Scientist: The target is a MobA-like NTP transferase domain-containing protein from Asticcacaulis: MLPAVIVLAAGLSRRFGDADKLMALLRGRPMVAHVLDTVRAVEAGQRVVVTQAGSGVLALAEGFDVVVNPDPEAGMGLSIALGVAALRPDVEAVFFALGDMPFVETSVFGVLAAVEADIVVPEYDGRQGHPVLFRRACFEELRRLDGQAGARRVIENGWYNVTILGMPGNGGLIDLDTPEDFDR

The starting binder is a nanobody of 124 residues: QVQLVESGGGLVQAGDSLTLSCAASGRTPDVLTMGWFRQHPGKEREFVASIRLVSGKTYYADSVKGRFTISRDDVKNMVYLQMNSLKPEDTAVYYCAASLIQRADGTMDNPHYWGQGTQVTVSS

Modelled complex:
Amino acid sequence: MLPAVIVLAAGLSRRFGDADKLMALLRGRPMVAHVLDTVRAVEAGQRVVVTQAGSGVLALAEGFDVVVNPDPEAGMGLSIALGVAALRPDVEAVFFALGDMPFVETSVFGVLAAVEADIVVPEYDGRQGHPVLFRRACFEELRRLDGQAGARRVIENGWYNVTILGMPGNGGLIDLDTPEDFDR
Amino acid sequence: QVQLVESGGGLVQAGDSLTLSCAASGRTPDVLTMGWFRQHPGKEREFVASIRLVSGKTYYADSVKGRFTISRDDVKNMVYLQMNSLKPEDTAVYYCAASLIQRADGTMDNPHYWGQGTQVTVSS
């Protein structure tokens, strides 16, 4: 069974001024488009993007189920819960990928999916990063997350087998937050 | 938080046409897909048609393709189902539905909001 991938793409860019950072151009294309293209290249059982009303992400989401988070300012927990609620019943595992991390490589998903654990967390240069894999045992708890609770609570609550896997590179640590970050 | 109100149902003869309307109110900017389901006596609701509210793209169940047309009026927050060449097997309660999800394949599994339904009866 191929894992699903949920791209988390709802929220406001506090350090990006008034502009939607996901739509800001990185090498001539919206930043989020790089993430969506990477995920399209993943062999996935289902692809989901969680966004907000009025977002330009919708026009870029061919091949994805699109989910609207009606309260994106409440925190990432609600986006996670809504994404998991949109998964089809036969999905046994899900990755979360962030819409502001355009340098994650497609190959990372296959490497993480080969690890037998309830939760697989990639580690880059001693730091935990993305994407994170959650297997079906976690899904009920993930569906119950609300705006303040994030996936970290699920990782750390002691109920699940968690494996941390060392990964080369640092693409899973890099998010773009300010206009200056896009000049790199 | 989204309310849906259907109208336009009734009794018609086989071969007739009928237009159903669905008025949406409340938090409608969050809605990505609207559509129609129908429920025959003693059966589960089945998908009839959907429309993506941003792009206008439409999808139909095989049993109604070529006979039914879904359309929208974004200014009035209305969705319509034009039903042509009606058959006795189209007799059902028709429900408007709305979803915060736009499925890649155009389906509407587990819509978030439902109307109360309107009866369509097609006599032979």

Where do they meet?

Colleague: No binder here has been made or tested, so structures and outcomes alike are computed. Numbering is sequential along each chain, with no antibody scheme. The site centres on a target strand running from Asp65 to Val68, flanked by loops and by the helical residues Leu58 and Ala86.

The binder's CDR3 loop lies along that strand, where the backbones of its Leu100, Gln102 and Ala104 hydrogen-bond to target Val68, Val66 and Asp65, respectively. From CDR1, binder Asp30 and Leu32 rest against the strand, and from CDR2, binder Val54 meets target Leu58.

Scientist: If we changed the binder's aspartate 30 to glycine, would it hold the target more firmly?

Colleague: No, it is predicted to hold about as firmly as before. Asp30 rests against target Val68 and Pro70, while glycine only grazes target Ala53 and Val68. That packing seems dispensable, or perhaps glycine's flexibility makes up for it. The starting sequence remains the working design.

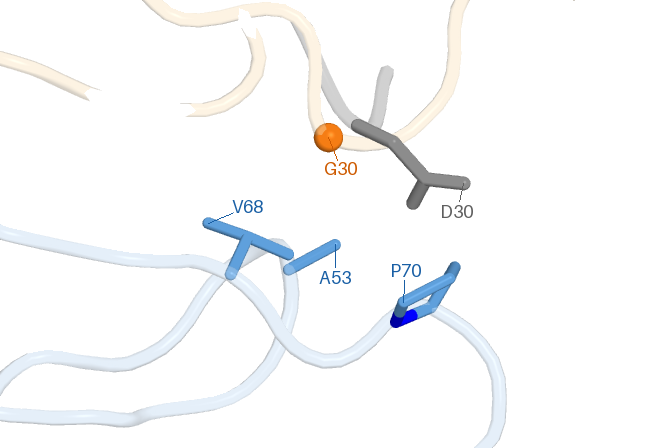
Binder aspartate 30 to glycine, with the old side chain in gray, the new residue in orange, and target Ala53, Val68 and Pro70 in blue. Here and below, any dashes link polar atoms that lie close in one sampled model; only those that persist from model to model count as bonds in the text.

Scientist: Would a variant with isoleucine 101 to arginine and glutamine 102 to glycine bind more weakly or more strongly?

Colleague: Far more weakly, by the prediction. Ile101 sits against target Val67 and Ala86, and Gln102 pairs its backbone with target Val66. With both changed, the binder cannot be placed reliably. A charge on a nonpolar patch could be responsible, as could glycine loosening the paired backbone, but the two cannot be separated. Neither is kept.

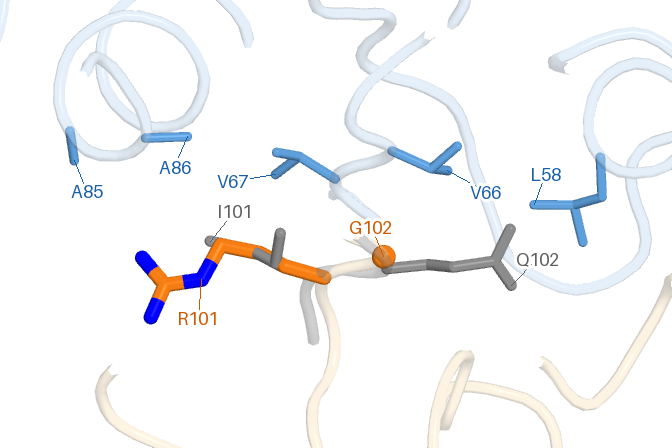
Binder isoleucine 101 to arginine and glutamine 102 to glycine, with target Leu58, Val66, Val67, Ala85 and Ala86.

Scientist: Does glutamine 102 to tyrosine tend to improve binding or spoil it?

Colleague: It tends to spoil predicted binding. The backbone bond to target Val66 survives, and the ring adds packing against that residue, but binder Val54 loses its contact with target Leu58. The bulky ring may gain its place at the expense of CDR2. Glutamine stays.

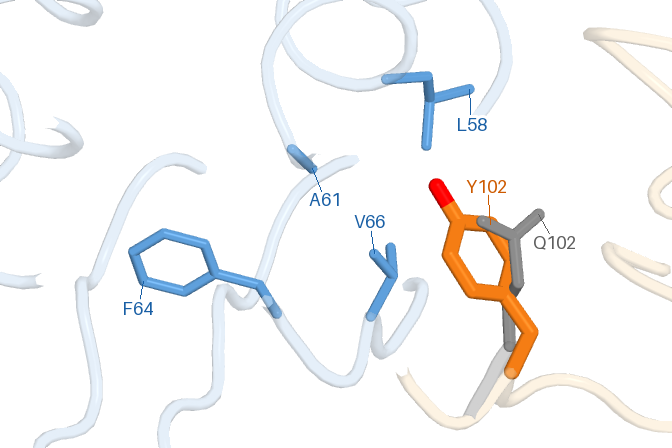
Binder glutamine 102 to tyrosine, with target Leu58, Ala61, Phe64 and Val66.

Scientist: Is arginine 103 to tyrosine likely to make the binder stickier?

Colleague: Yes, it is expected to be stickier. Arg103 forms a salt bridge with target Asp65 and a hydrogen bond to the backbone of target Ala86. Tyrosine gives those up and lies against target Asp65 and Arg88. Binder Thr107 also gains a hydrogen bond to Arg88, and binder Leu100 reaches target Pro70. A broad, neutral ring plausibly suits the neighbourhood of Arg88 better than a second positive charge does. Tyr103 joins the working design.

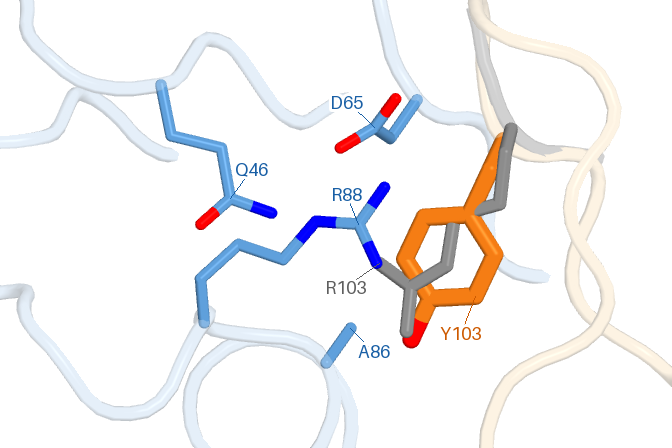
Binder arginine 103 to tyrosine, with target Gln46, Asp65, Ala86 and Arg88.

Scientist: Is binding lower or higher after changing that tyrosine 103 to histidine?

Colleague: Much lower, as modelled. Where tyrosine covers target Asp65 and Arg88, histidine only brushes Asp65. Binder Ala104 gains contact with target Gly63 and Phe64, but binder Asp30 leaves target Val68 and Pro70, and binder Leu100 loses its backbone bond to Val68. The smaller ring may fill the space too poorly to keep the binder seated. Tyrosine stays.

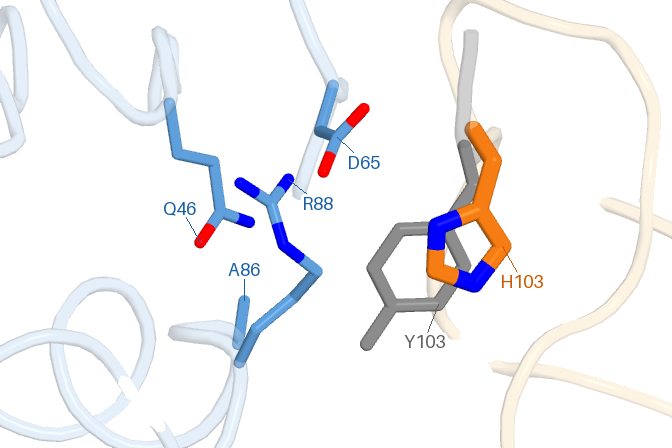
Binder tyrosine 103 to histidine, with target Gln46, Asp65, Ala86 and Arg88.

Scientist: With glutamine 102 to asparagine and aspartate 105 to glycine, would the binder hold on more firmly?

Colleague: No, the predicted hold is far weaker. In the working design, Gln102 bonds to the backbone of target Val66, and Asp105 forms a salt bridge with target Arg88. The variant has no trustworthy bound arrangement. Glycine removes the charge, and asparagine is generally less suited to an extended strand than glutamine, so either or both could matter. Both are dropped.

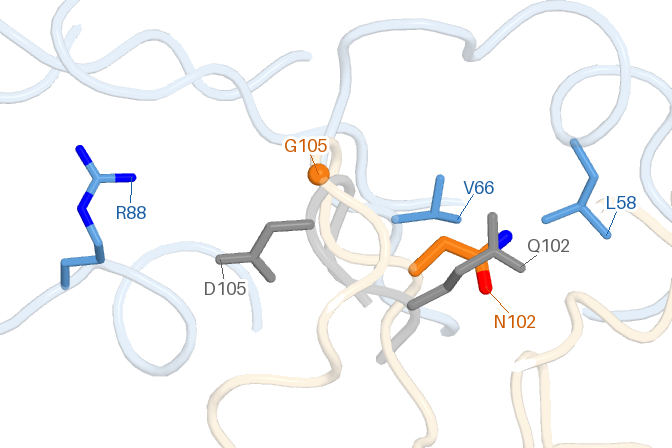
Binder glutamine 102 to asparagine and aspartate 105 to glycine, with target Leu58, Val66 and Arg88.

Scientist: Would the leucine 32 to threonine variant be a weaker binder than the working design, or a stronger one?

Colleague: Much weaker, the prediction says. Leu32 covers target Val66 and Val68, and with threonine the binder's position becomes uncertain. A shorter, partly polar side chain probably cannot shield those two valines from water. That a single change costs so much suggests this patch is an anchor. Threonine is not kept.

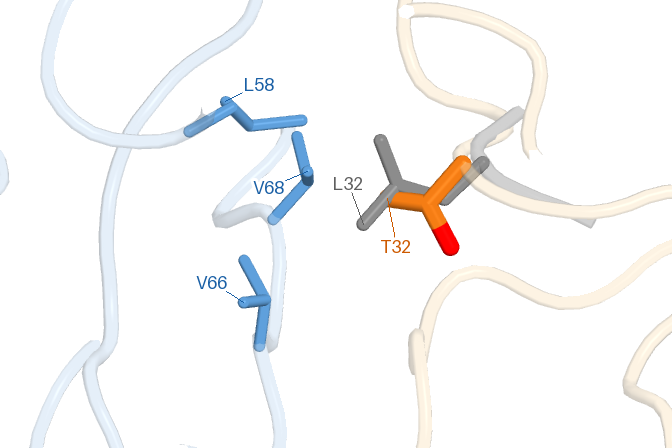
Binder leucine 32 to threonine, with target Leu58, Val66 and Val68.

Scientist: Do leucine 100 to tyrosine and tyrosine 103 to asparagine together improve binding or spoil it?

Colleague: They are computed to spoil it badly. Leu100 touches target Pro70, whereas Tyr100 leans on target Val67 and Leu82, keeping the backbone bond to target Val68. Asn103 hardly reaches target Asp65 and lacks the ring's contact with target Arg88. Binder Asp105 and Thr107 also lose their bonds to Arg88, although binder Ala104 gains contact with target Gly63. This echoes the histidine result at 103, but the change at 100 may share the blame. Neither carries forward.

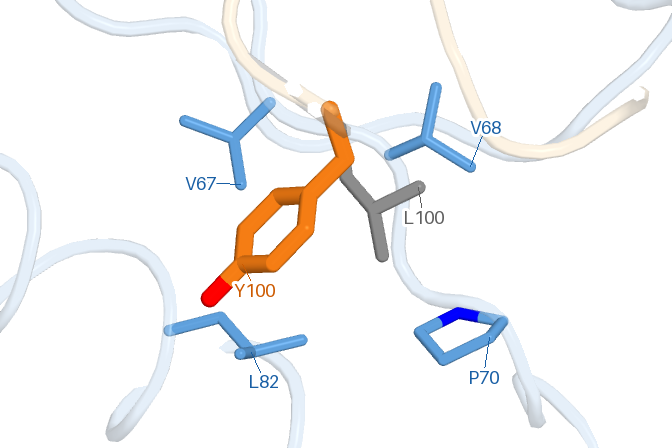
Binder leucine 100 to tyrosine, with target Val67, Val68, Pro70 and Leu82.

Scientist: Is threonine 107 to isoleucine likely to make the binder stickier?

Colleague: No, it is predicted to be less sticky. Thr107 hydrogen-bonds to target Arg88, while isoleucine, with no hydroxyl, finds no lasting contact. Binder Tyr103 also comes away from Arg88, and binder Leu100 from target Pro70. The hydroxyl may help position the arginine against the tyrosine ring. Threonine stays.

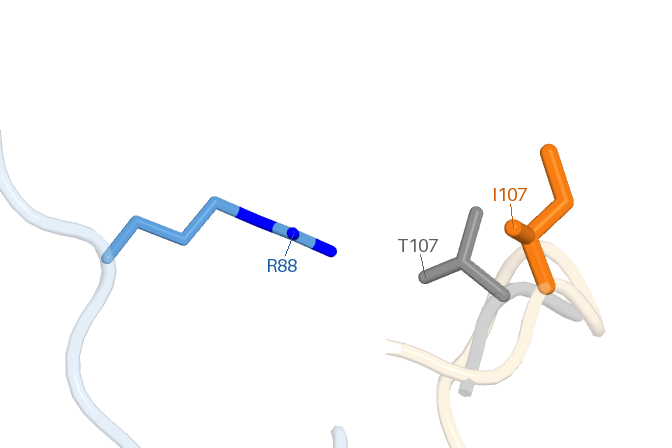
Binder threonine 107 to isoleucine, with target Arg88.

Scientist: Is binding lower or higher after leucine 32 to arginine with alanine 104 to glycine?

Colleague: Predicted binding is far lower. Leu32 lies on target Val66 and Val68, and the Ala104 backbone bonds to target Asp65, but no dependable complex emerges once both are replaced. Arginine, like threonine, would bring polarity to a greasy patch, though added flexibility at 104 could also contribute. The working design is unchanged.

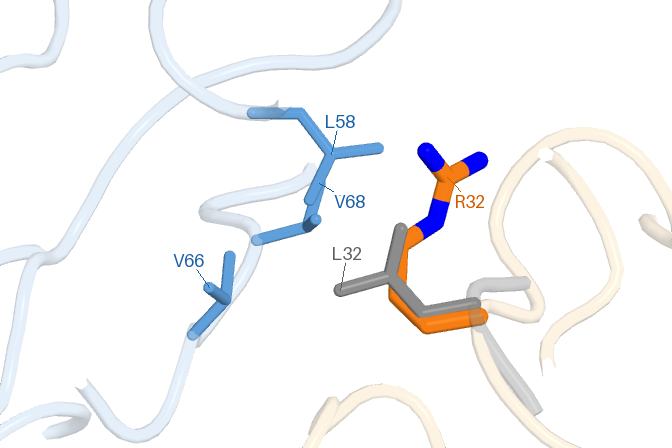
Binder leucine 32 to arginine, with target Leu58, Val66 and Val68.

Scientist: If the change were leucine 32 to isoleucine, would the binder hold on more firmly?

Colleague: Yes, more firmly, according to the prediction. Both side chains rest on target Val66 and Val68, so the contacts alone do not explain the gain. Isoleucine keeps the size and nonpolar character but branches closer to the backbone, which may fit the valines better or steady the loop. Ile32 enters the working design.

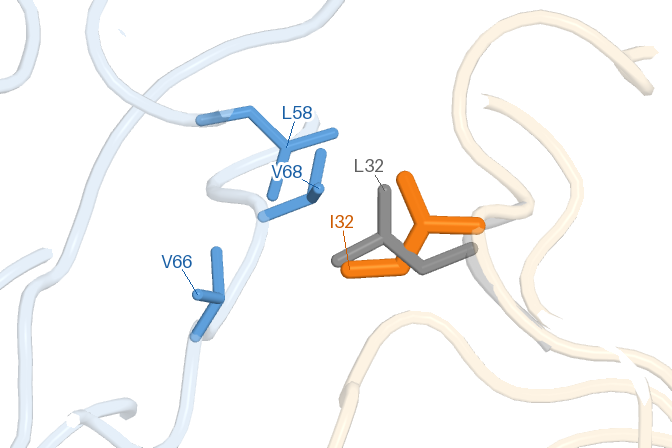
Binder leucine 32 to isoleucine, with target Leu58, Val66 and Val68.

Scientist: Would the isoleucine 101 to valine variant bind more weakly or more strongly?

Colleague: Probably neither, as the two are computed to be roughly equal. Valine is one carbon smaller yet still meets target Val67 and Ala86. Binder Tyr103 gains a hydrogen bond to the Ala86 backbone, without a clear net benefit. The working design keeps isoleucine.

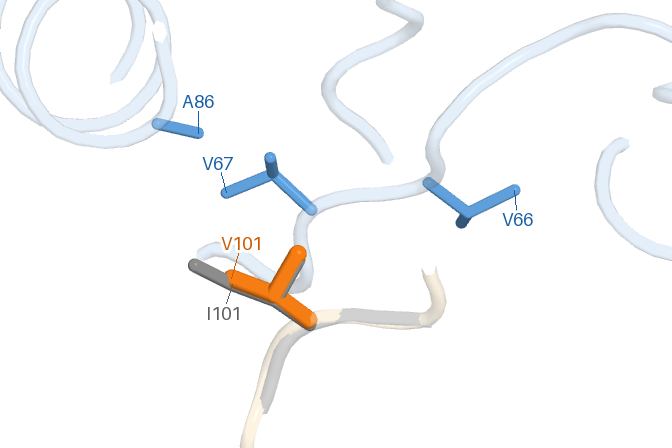
Binder isoleucine 101 to valine, with target Val66, Val67 and Ala86.

Scientist: Does proline 29 to serine, together with isoleucine 101 to valine, tend to improve binding or spoil it?

Colleague: The pair tends to improve modelled binding. Valine again keeps the contacts with target Val67 and Ala86, and binder Tyr103 again bonds to the Ala86 backbone. Since valine alone makes little difference, the gain points to serine, by itself or in combination. Yet proline and serine both merely skim target Ala53, so the contacts offer no explanation. Removing proline's rigid ring may let CDR1 settle more easily. Both changes are kept.

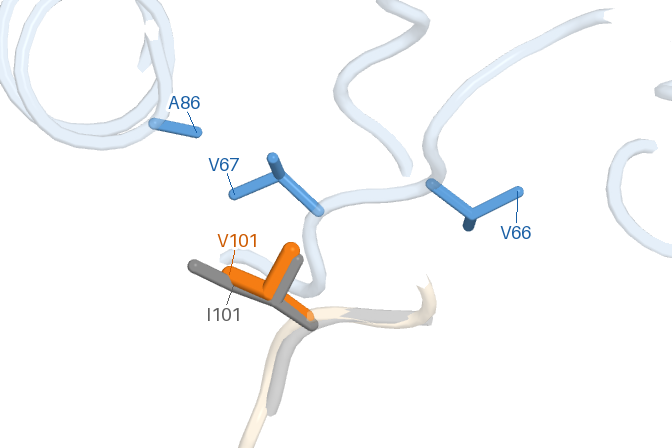
Binder isoleucine 101 to valine in the paired variant, with target Val66, Val67 and Ala86.

Scientist: Is aspartate 30 to glutamate likely to make the binder stickier?

Colleague: No, it is expected to be less sticky. Both acids lie against target Val68 and Pro70, so no lost contact accounts for it. Given that glycine is tolerated in the starting design, the longer side chain may simply be harder to accommodate. Aspartate stays.

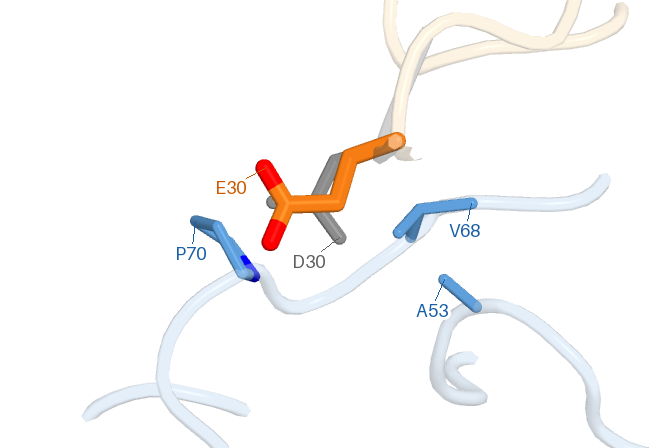
Binder aspartate 30 to glutamate, with target Ala53, Val68 and Pro70.

Scientist: Is binding lower or higher after aspartate 105 to histidine and aspartate 109 to glutamate?

Colleague: Lower, in the prediction. Each aspartate forms a salt bridge with target Arg88, and neither replacement stays in touch with the target. Binder Tyr103 also loses its bond to target Ala86, while binder Leu100 gains packing on target Val68. Histidine removes a negative charge and glutamate moves one outward, so both charge and reach may matter, though their shares are unknown. Neither is kept.

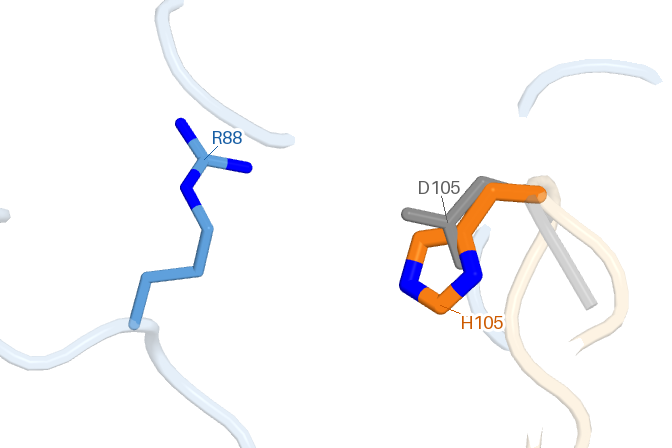
Binder aspartate 105 to histidine, with target Arg88.

Scientist: Which design comes out best overall?

Colleague: The one combining proline 29 to serine, leucine 32 to isoleucine, isoleucine 101 to valine and arginine 103 to tyrosine. It is predicted to bind far better than the start, and its interface is modelled with confidence.

Its sequence is: QVQLVESGGGLVQAGDSLTLSCAASGRTSDVITMGWFRQHPGKEREFVASIRLVSGKTYYADSVKGRFTISRDDVKNMVYLQMNSLKPEDTAVYYCAASLVQYADGTMDNPHYWGQGTQVTVSS

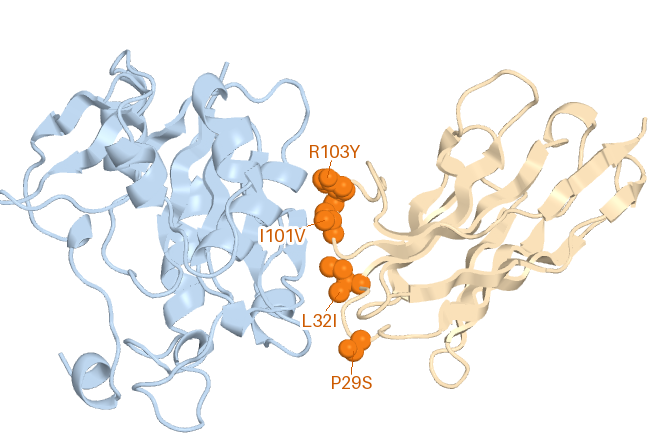
The whole final complex, with the target in pale blue, the binder in pale orange, and side chains that differ from the start as orange spheres.

Scientist: So what does this target want from a binder?

Colleague: The predictions favor a CDR3 whose backbone bonds to the target strand through binder positions 100, 102 and 104, with branched, nonpolar side chains covering the strand's valines. Isoleucine does best of those tried at binder 32, over target Val66 and Val68. Either isoleucine or valine serves at binder 101, over target Val67 and Ala86.

They also favor surrounding target Arg88 with the binder's tyrosine ring at 103, hydroxyl at 107, and aspartates at 105 and 109. At the edge of the site, binder Ser29 is favored, at least alongside Val101.

On the binder, they argue against a polar residue at 32, a smaller or positively charged one at 103, tyrosine at 102, isoleucine at 107 and glutamate at 30. Arginine at 101 and new glycines in CDR3 also look risky, although those appear only in paired changes.